# Mutating a nanobody against a Neisseria PepSY domain-containing protein

Target, a PepSY domain-containing protein from Neisseria: MKKLFAAATAALTLFAFTAPASAAQYITSKQAVAAAKAKVKGRVTDVDFDRDSRRPHYDVDIVSRGKKHELKVDARTGKVYSNRIDYDD

Starting nanobody (VHH): QVQLVESGGGVVQPGRSLRLSCAASGFALEYAAMGWYRQAPGKQRELVASINISEGTINYADSVKGRFTISRDNSKNTMYLQMNSLKPEDTAVYYCAKLRIRSGRPIIYWGQGTQVTVSS

Computed backbone of the complex, before any changes:
Amino acid sequence: MKKLFAAATAALTLFAFTAPASAAQYITSKQAVAAAKAKVKGRVTDVDFDRDSRRPHYDVDIVSRGKKHELKVDARTGKVYSNRIDYDD
Amino acid sequence: QVQLVESGGGVVQPGRSLRLSCAASGFALEYAAMGWYRQAPGKQRELVASINISEGTINYADSVKGRFTISRDNSKNTMYLQMNSLKPEDTAVYYCAKLRIRSGRPIIYWGQGTQVTVSS
């Protein structure tokens, strides 16, 4: 796989968005997982795509050291903008 | 929004096979805990088979072990149930389910179901 799409995100913004595939508008679930795992090291237990919210995003759940982290990853930019710890009973 | 659409049900004679499909959208099946459930008329819905990808585990109800096989194709975001050696007691509506634990609470997303009828 070419590193170009991971390292050259800024270069691709000029032309990325005439493609019919949803990948041209949104990052993939694999990219969202990579962004989430860069923030929280652990086991991924769910990846939901919330396309229809005001801010399209991926909800990525990661279990780390017995705690579940609920991360939100912006579906257009790949920026992790929320990291909540879900304390279970 | 999580959506699950089952297909592949039908009417078959005992001893025959069916393959059920569950097309998933709104989440990455690759990471999800998934299952097949069934509900016969007048009975409670029961787990038939489950697959938890993140833990690498597959479980079957005793009544279907050796006859049913759960599998998936991540490239199509689709889960399958291969049902061999079907018996009349396998007659039920079969449901695809996605399971998520949040704040200690299970959240279950259900499909609409597909009818399987095994009759002579």

The site consists mostly of target β-strands and is rich in acidic residues, including D46, D48, D61 and E70, alongside V44, V47 and the basic R43. In the starting complex, the binder's CDR1 forms backbone hydrogen bonds with target V47 and F49, CDR2 meets R43, and CDR3 sets its own K98, R100 and R102 against the acids.

All structures and outcomes here come from computation, and none has been measured. Residues are numbered sequentially along each chain, without an antibody numbering scheme. Each step mutates the baseline, meaning the best design so far, and is compared with it.

## Step 1: A28W

With A28W in CDR1, the nanobody is predicted to bind worse, and the mutation is dropped. A28 rests against target V47 and shares a backbone hydrogen bond with it. The variant cannot be placed reliably, possibly because an indole ring is too bulky where the two backbones meet.

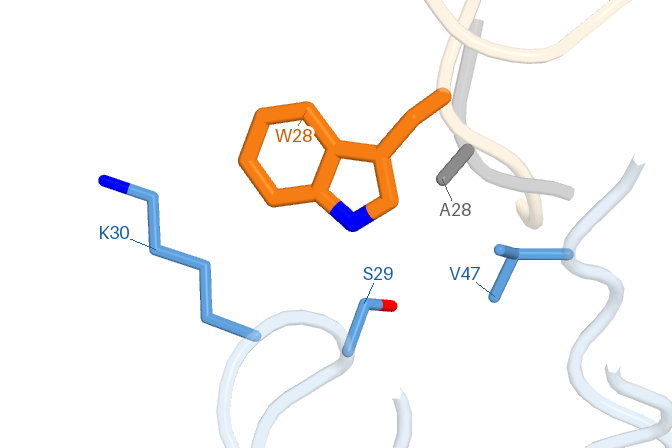
A28W near target S29, K30 and V47, with the old side chain gray, the new one orange and target residues blue. In every panel, a dashed line is a polar contact in that particular model; a bond that most other predictions lack is treated as absent in the text.

## Step 2: S103Y

S103Y in CDR3 leaves the modelled interaction about the same, so serine stays. Tyrosine keeps the backbone hydrogen bond to target D86 but trades serine's side-chain bond for packing against target R84. Elsewhere, binder S54 gains contact with target T45, and binder R102 stops packing against target E70. The gains and losses may cancel.

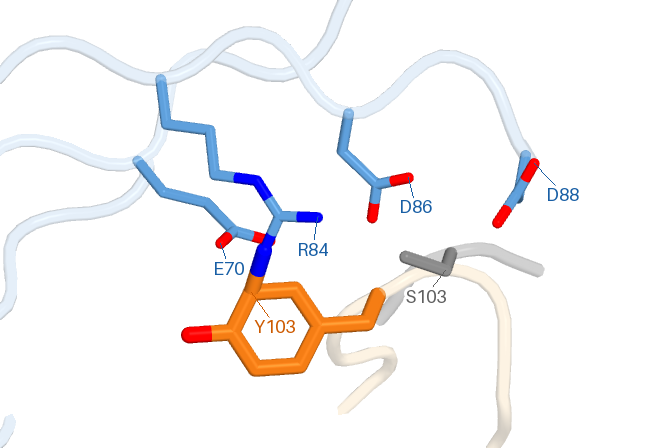
S103Y with target E70, R84, D86 and D88.

## Step 3: G26K

G26K in CDR1 makes no appreciable difference to predicted binding and is not kept. The backbone hydrogen bond with target F49 persists, and lysine adds a salt bridge to target D52. Binder S54 gains contacts with target R43 and T45, but binder E55 loses its bridge to R43, and binder R102 approaches the like-charged target K72, perhaps offsetting the gains.

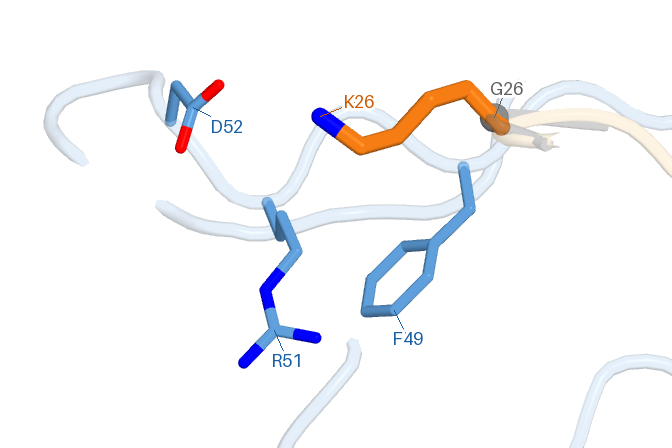
G26K with target F49, R51 and D52.

## Step 4: Y31F/R100H/G104R

The modelled interaction gets far weaker with Y31F/R100H/G104R, and the baseline stands. Beforehand, Y31 in CDR1 lies against target V33, V44 and V47. In CDR3, R100 bridges to target D46, D48 and D61, while G104 only grazes target D88. The variant has no dependable pose. Removing a positive charge from the acidic cluster is a plausible cause, although the mutations cannot be separated.

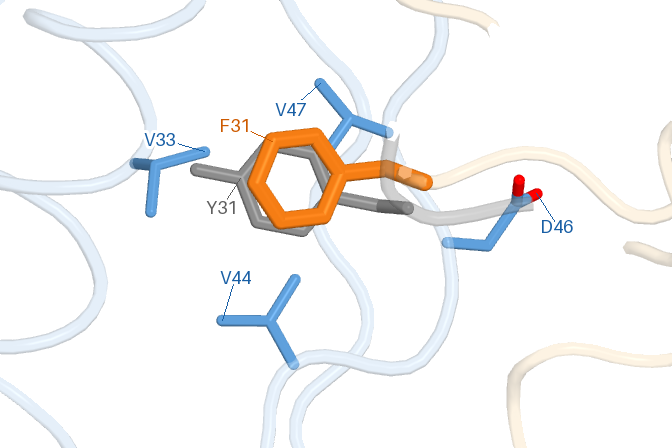
Y31F with target V33, V44, D46 and V47.

## Step 5: A32S/E55N/R100H

A32S/E55N/R100H is predicted to bind worse and is discarded. S32 in CDR1 gains a hydrogen bond to target D46, while N55 in CDR2 gives up the salt bridge to target R43. H100 touches and hydrogen-bonds to target D46, but arginine's salt bridges are gone, as is the packing of binder R102 against target E70. A shorter, mostly neutral histidine probably serves these acids poorly.

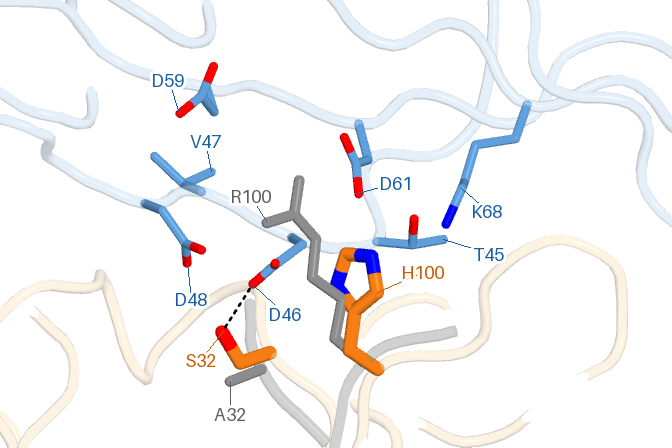
R100H and A32S with target residues including D46, D48 and D61.

## Step 6: K98M/R100K/R102W

K98M/R100K/R102W, all in CDR3, makes the modelled interaction much weaker and is not adopted. In the baseline, K98 and R100 both pair with target D46 and D48, and R102 pairs with target E70. The new contacts are too uncertain to describe. The mutations remove two positive charges and shorten a third basic side chain, which likely spoils the match to this acidic surface.

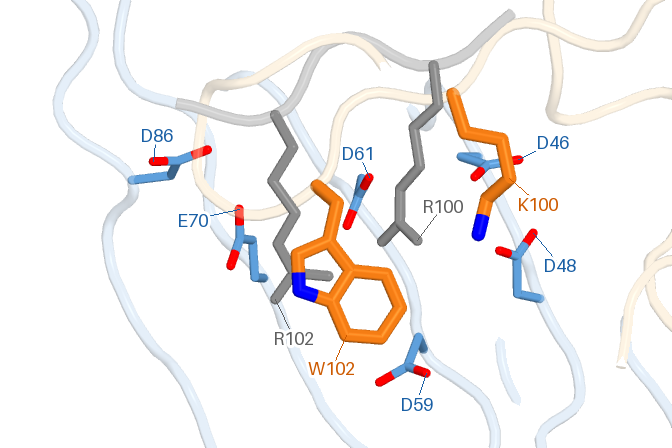
R100K and R102W, laid onto the earlier design's pose, with target D46, D48, D59, D61, E70 and D86.

## Step 7: G26Q

Predicted binding is essentially unchanged by G26Q, and glycine remains. Glutamine preserves the backbone hydrogen bond with target F49 and adds nothing new. As with lysine, the position appears to accept a long side chain without necessarily benefiting.

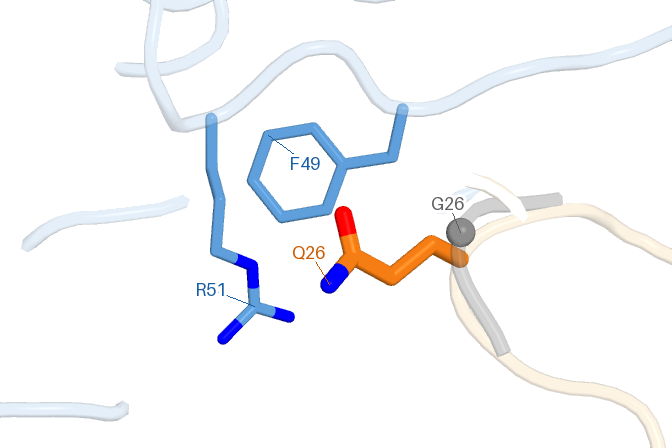
G26Q with target F49 and R51.

## Step 8: G26M/I101M

G26M/I101M is predicted to bind better and becomes the baseline. M26 retains the backbone bond with target F49 and adds packing against target R51. In CDR3, M101 makes the same backbone hydrogen bond to target K68 as isoleucine, while binder E55 loses its bridge to target R43. Flexible, nonpolar methionine lying against the arginine could explain the gain, but neither mutation is tested alone.

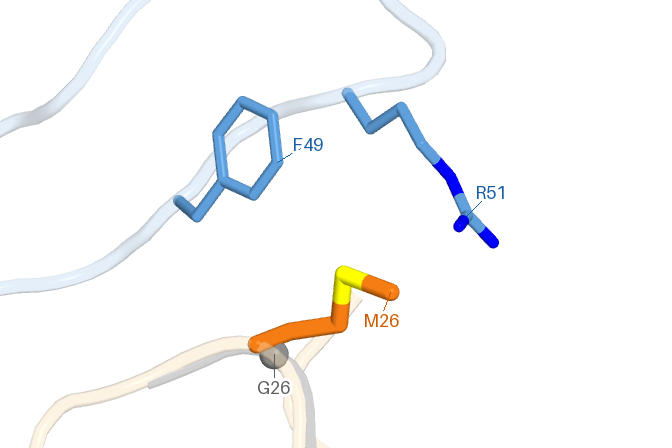
G26M with target F49 and R51.

## Step 9: A28V

The modelled interaction gets stronger with A28V, which is carried forward. Like alanine, valine packs against target V47 and bonds to its backbone. Binder Y31 and S54 lose their packing with target V33 and R43, respectively, so the contacts alone do not explain the gain. Valine may fill the space better than alanine while avoiding the bulk of tryptophan.

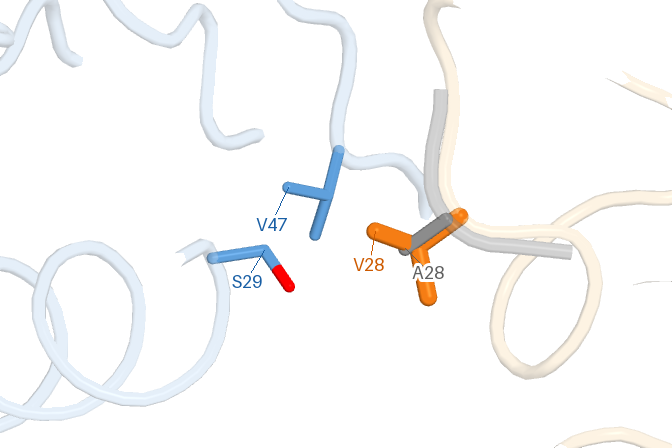
A28V with target S29 and V47.

## Step 10: Y31F/M101D

Y31F/M101D is predicted to bind far worse, leaving the baseline in place. Y31 had covered target V44 and V47, and the backbone of M101 had bonded to target K68. No trustworthy arrangement emerges for the variant. Aspartate brings negative charge into a loop facing acids, which may be costly, though the lost tyrosine hydroxyl could also contribute.

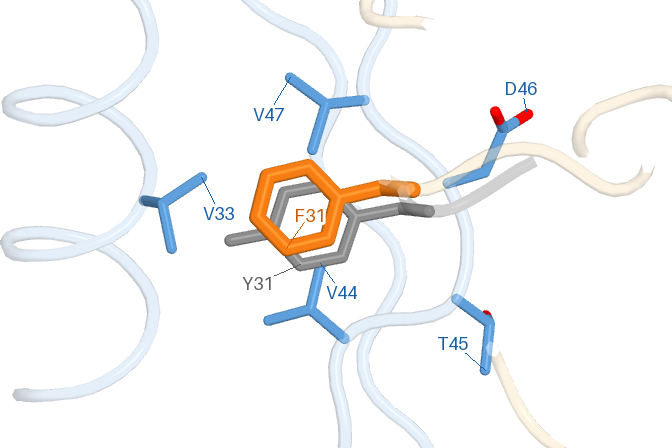
Y31F with target V33, V44, T45, D46 and V47.

## Step 11: Y31F/S103T

With Y31F/S103T the modelled interaction gets weaker, and neither mutation is kept. F31 still sits against target V44 and V47. T103 loses the side-chain hydrogen bond to target D86, but its backbone bonds to both D86 and E70. Binder S54 regains packing with target R43, and binder R102 gains a bridge to target D59. These contacts offer no clear explanation, and either mutation could be responsible.

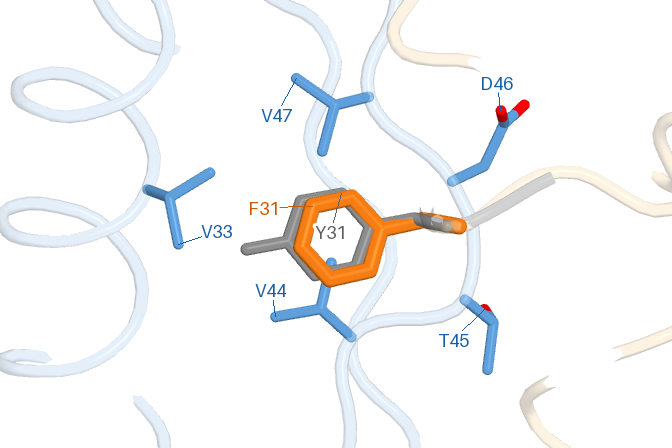
Y31F beside target V33, V44, T45, D46 and V47.

## Step 12: M101R

M101R is predicted to bind about as well as the baseline, which is retained. The backbone hydrogen bond to target K68 survives, and binder S54 gains one to target R43. The arginine forms no salt bridge, suggesting that extra positive charge does little without a partner.

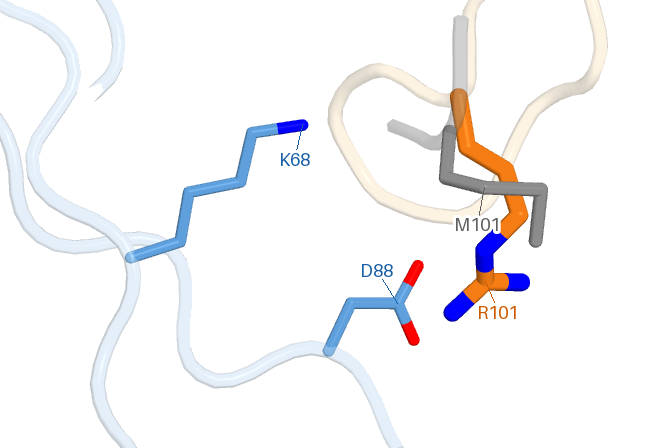
M101R with target K68 and D88.

## Step 13: V28T

V28T weakens the modelled interaction, so valine stays. Threonine keeps the packing and backbone bond with target V47 and adds a hydrogen bond to target S29. Binder Y31 and S54 also recover their packing with target V33 and R43. Because threonine resembles valine in shape, polarity is the likely problem: the new bond may not repay the cost of stripping water from the hydroxyl.

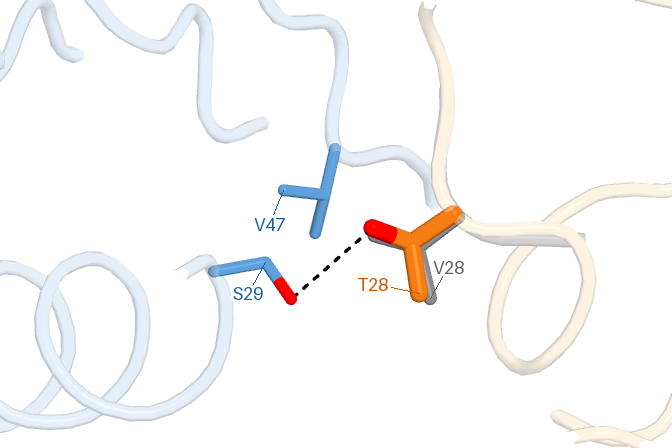
V28T with target S29 and V47.

## Step 14: V28N

V28N is predicted to bind far worse and is set aside. Asparagine also hydrogen-bonds to target S29 and maintains the contacts with target V47, and binder Y31 again reaches target V33. Its amide is more polar than threonine's side chain, so the larger loss supports a preference for a compact, nonpolar residue here.

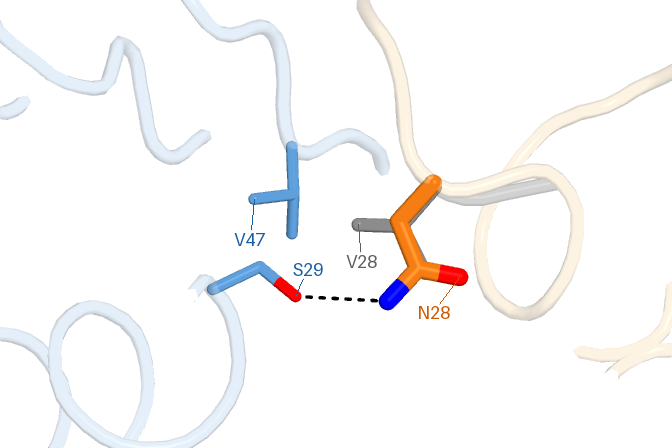
V28N with target S29 and V47.

## Step 15: A33I/I53F/M101R

A33I/I53F/M101R strengthens the modelled interaction, and all three mutations enter the baseline. Position 33 in CDR1 has no lasting target contact before or after. In CDR2, F53 loses isoleucine's packing against target T45, and in CDR3, R101 keeps the backbone bond to target K68.

The new contacts arise at neighboring residues. Binder S54 hydrogen-bonds to target R43 and the V44 backbone, and binder E55 restores its bridge to R43. Since M101R alone has little effect, the other mutations may help by repositioning CDR2, but their individual roles are unresolved.

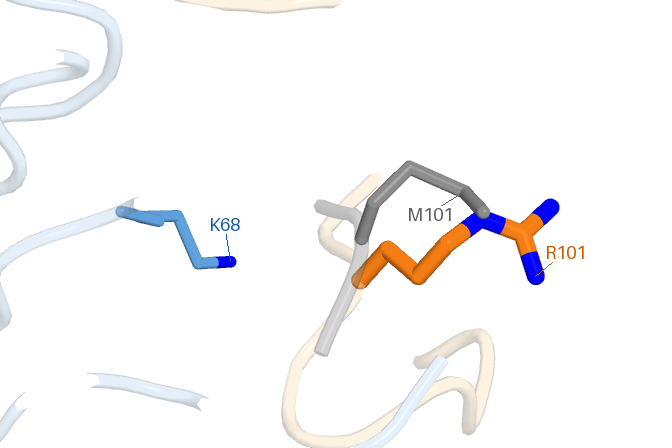
M101R with target K68.

## Step 16: F27Y/E55R/G104Q

The modelled interaction becomes far weaker with F27Y/E55R/G104Q, and the baseline holds. Y27 in CDR1 lies against target D48 as phenylalanine does. Q104 loses glycine's marginal contact with target D88, and binder M26 no longer packs against target R51. R55 replaces a salt bridge with a positive charge close to target R43. That repulsion is the most evident candidate, although it is not isolated.

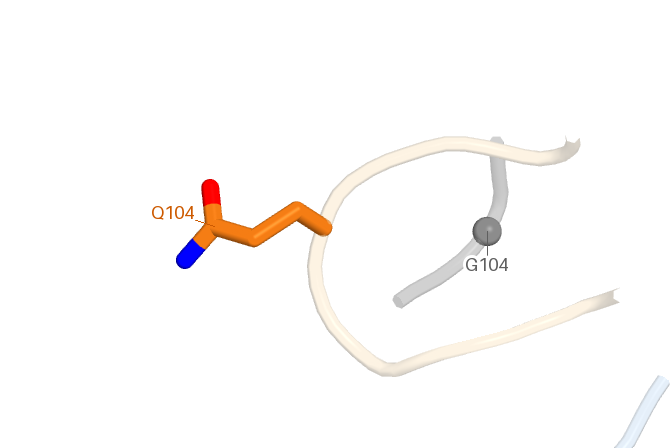
G104Q, with the old binder laid onto the new pose and no target residue close enough to draw.

## Step 17: E55D

E55D leaves predicted binding about level, and glutamate is kept. The shorter aspartate only brushes target R43, losing both the packing and the salt bridge. The bridge therefore seems dispensable, at least while the negative charge remains.

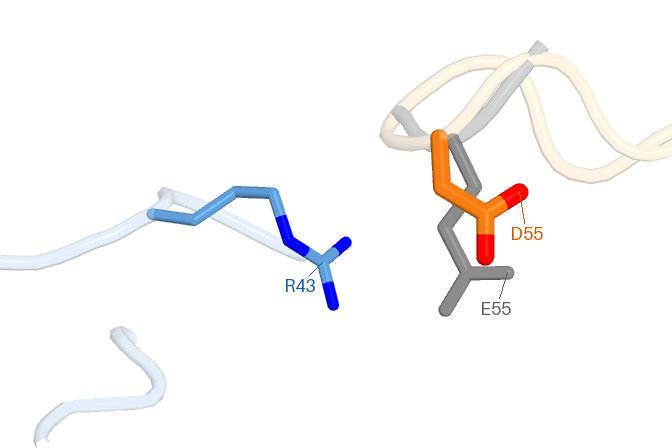
E55D with target R43.

## The final design and what the target favors

The best design comes from step 15 and carries G26M/A28V/A33I/I53F/I101R relative to the start. It is predicted to bind far better than the starting nanobody, and its interface is modelled with confidence.

Final nanobody: QVQLVESGGGVVQPGRSLRLSCAASMFVLEYAIMGWYRQAPGKQRELVASINFSEGTINYADSVKGRFTISRDNSKNTMYLQMNSLKPEDTAVYYCAKLRRRSGRPIIYWGQGTQVTVSS

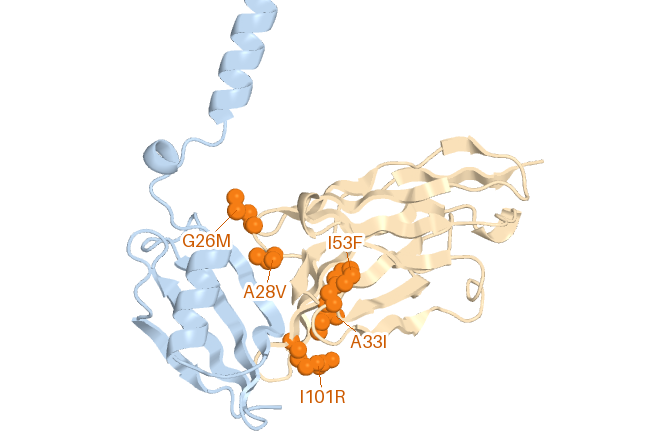
The final complex, with the target pale blue, the binder pale orange and side chains that differ from the start as orange spheres.

The predictions favor a CDR1 that pairs its backbone with target F49 and V47 through binder positions 26 and 28. Valine does best among the residues tried at 28, where bulky or polar side chains are disfavored even when they add a hydrogen bond. Position 26 is more tolerant, with methionine packing against target F49 and R51. Binder F27 rests on target D48, and binder Y31 covers target V44 and V47. Tyrosine is the safer choice at 31, since every variant containing Y31F fares worse, although none isolates it.

In CDR3, the predictions favor basic side chains that reach the acids: binder K98 and R100 against target D46 and D48, and binder R102 against target D61 and E70. Combinations that remove these charges or add an acid at 101 are disfavored. Binder positions 101 and 103 hold target K68 and D86 through backbone hydrogen bonds and accept some side-chain variation. In CDR2, the favored arrangement has binder S54 hydrogen-bonding to target R43 and V44, with an acidic residue at 55 and no positive charge placed next to R43.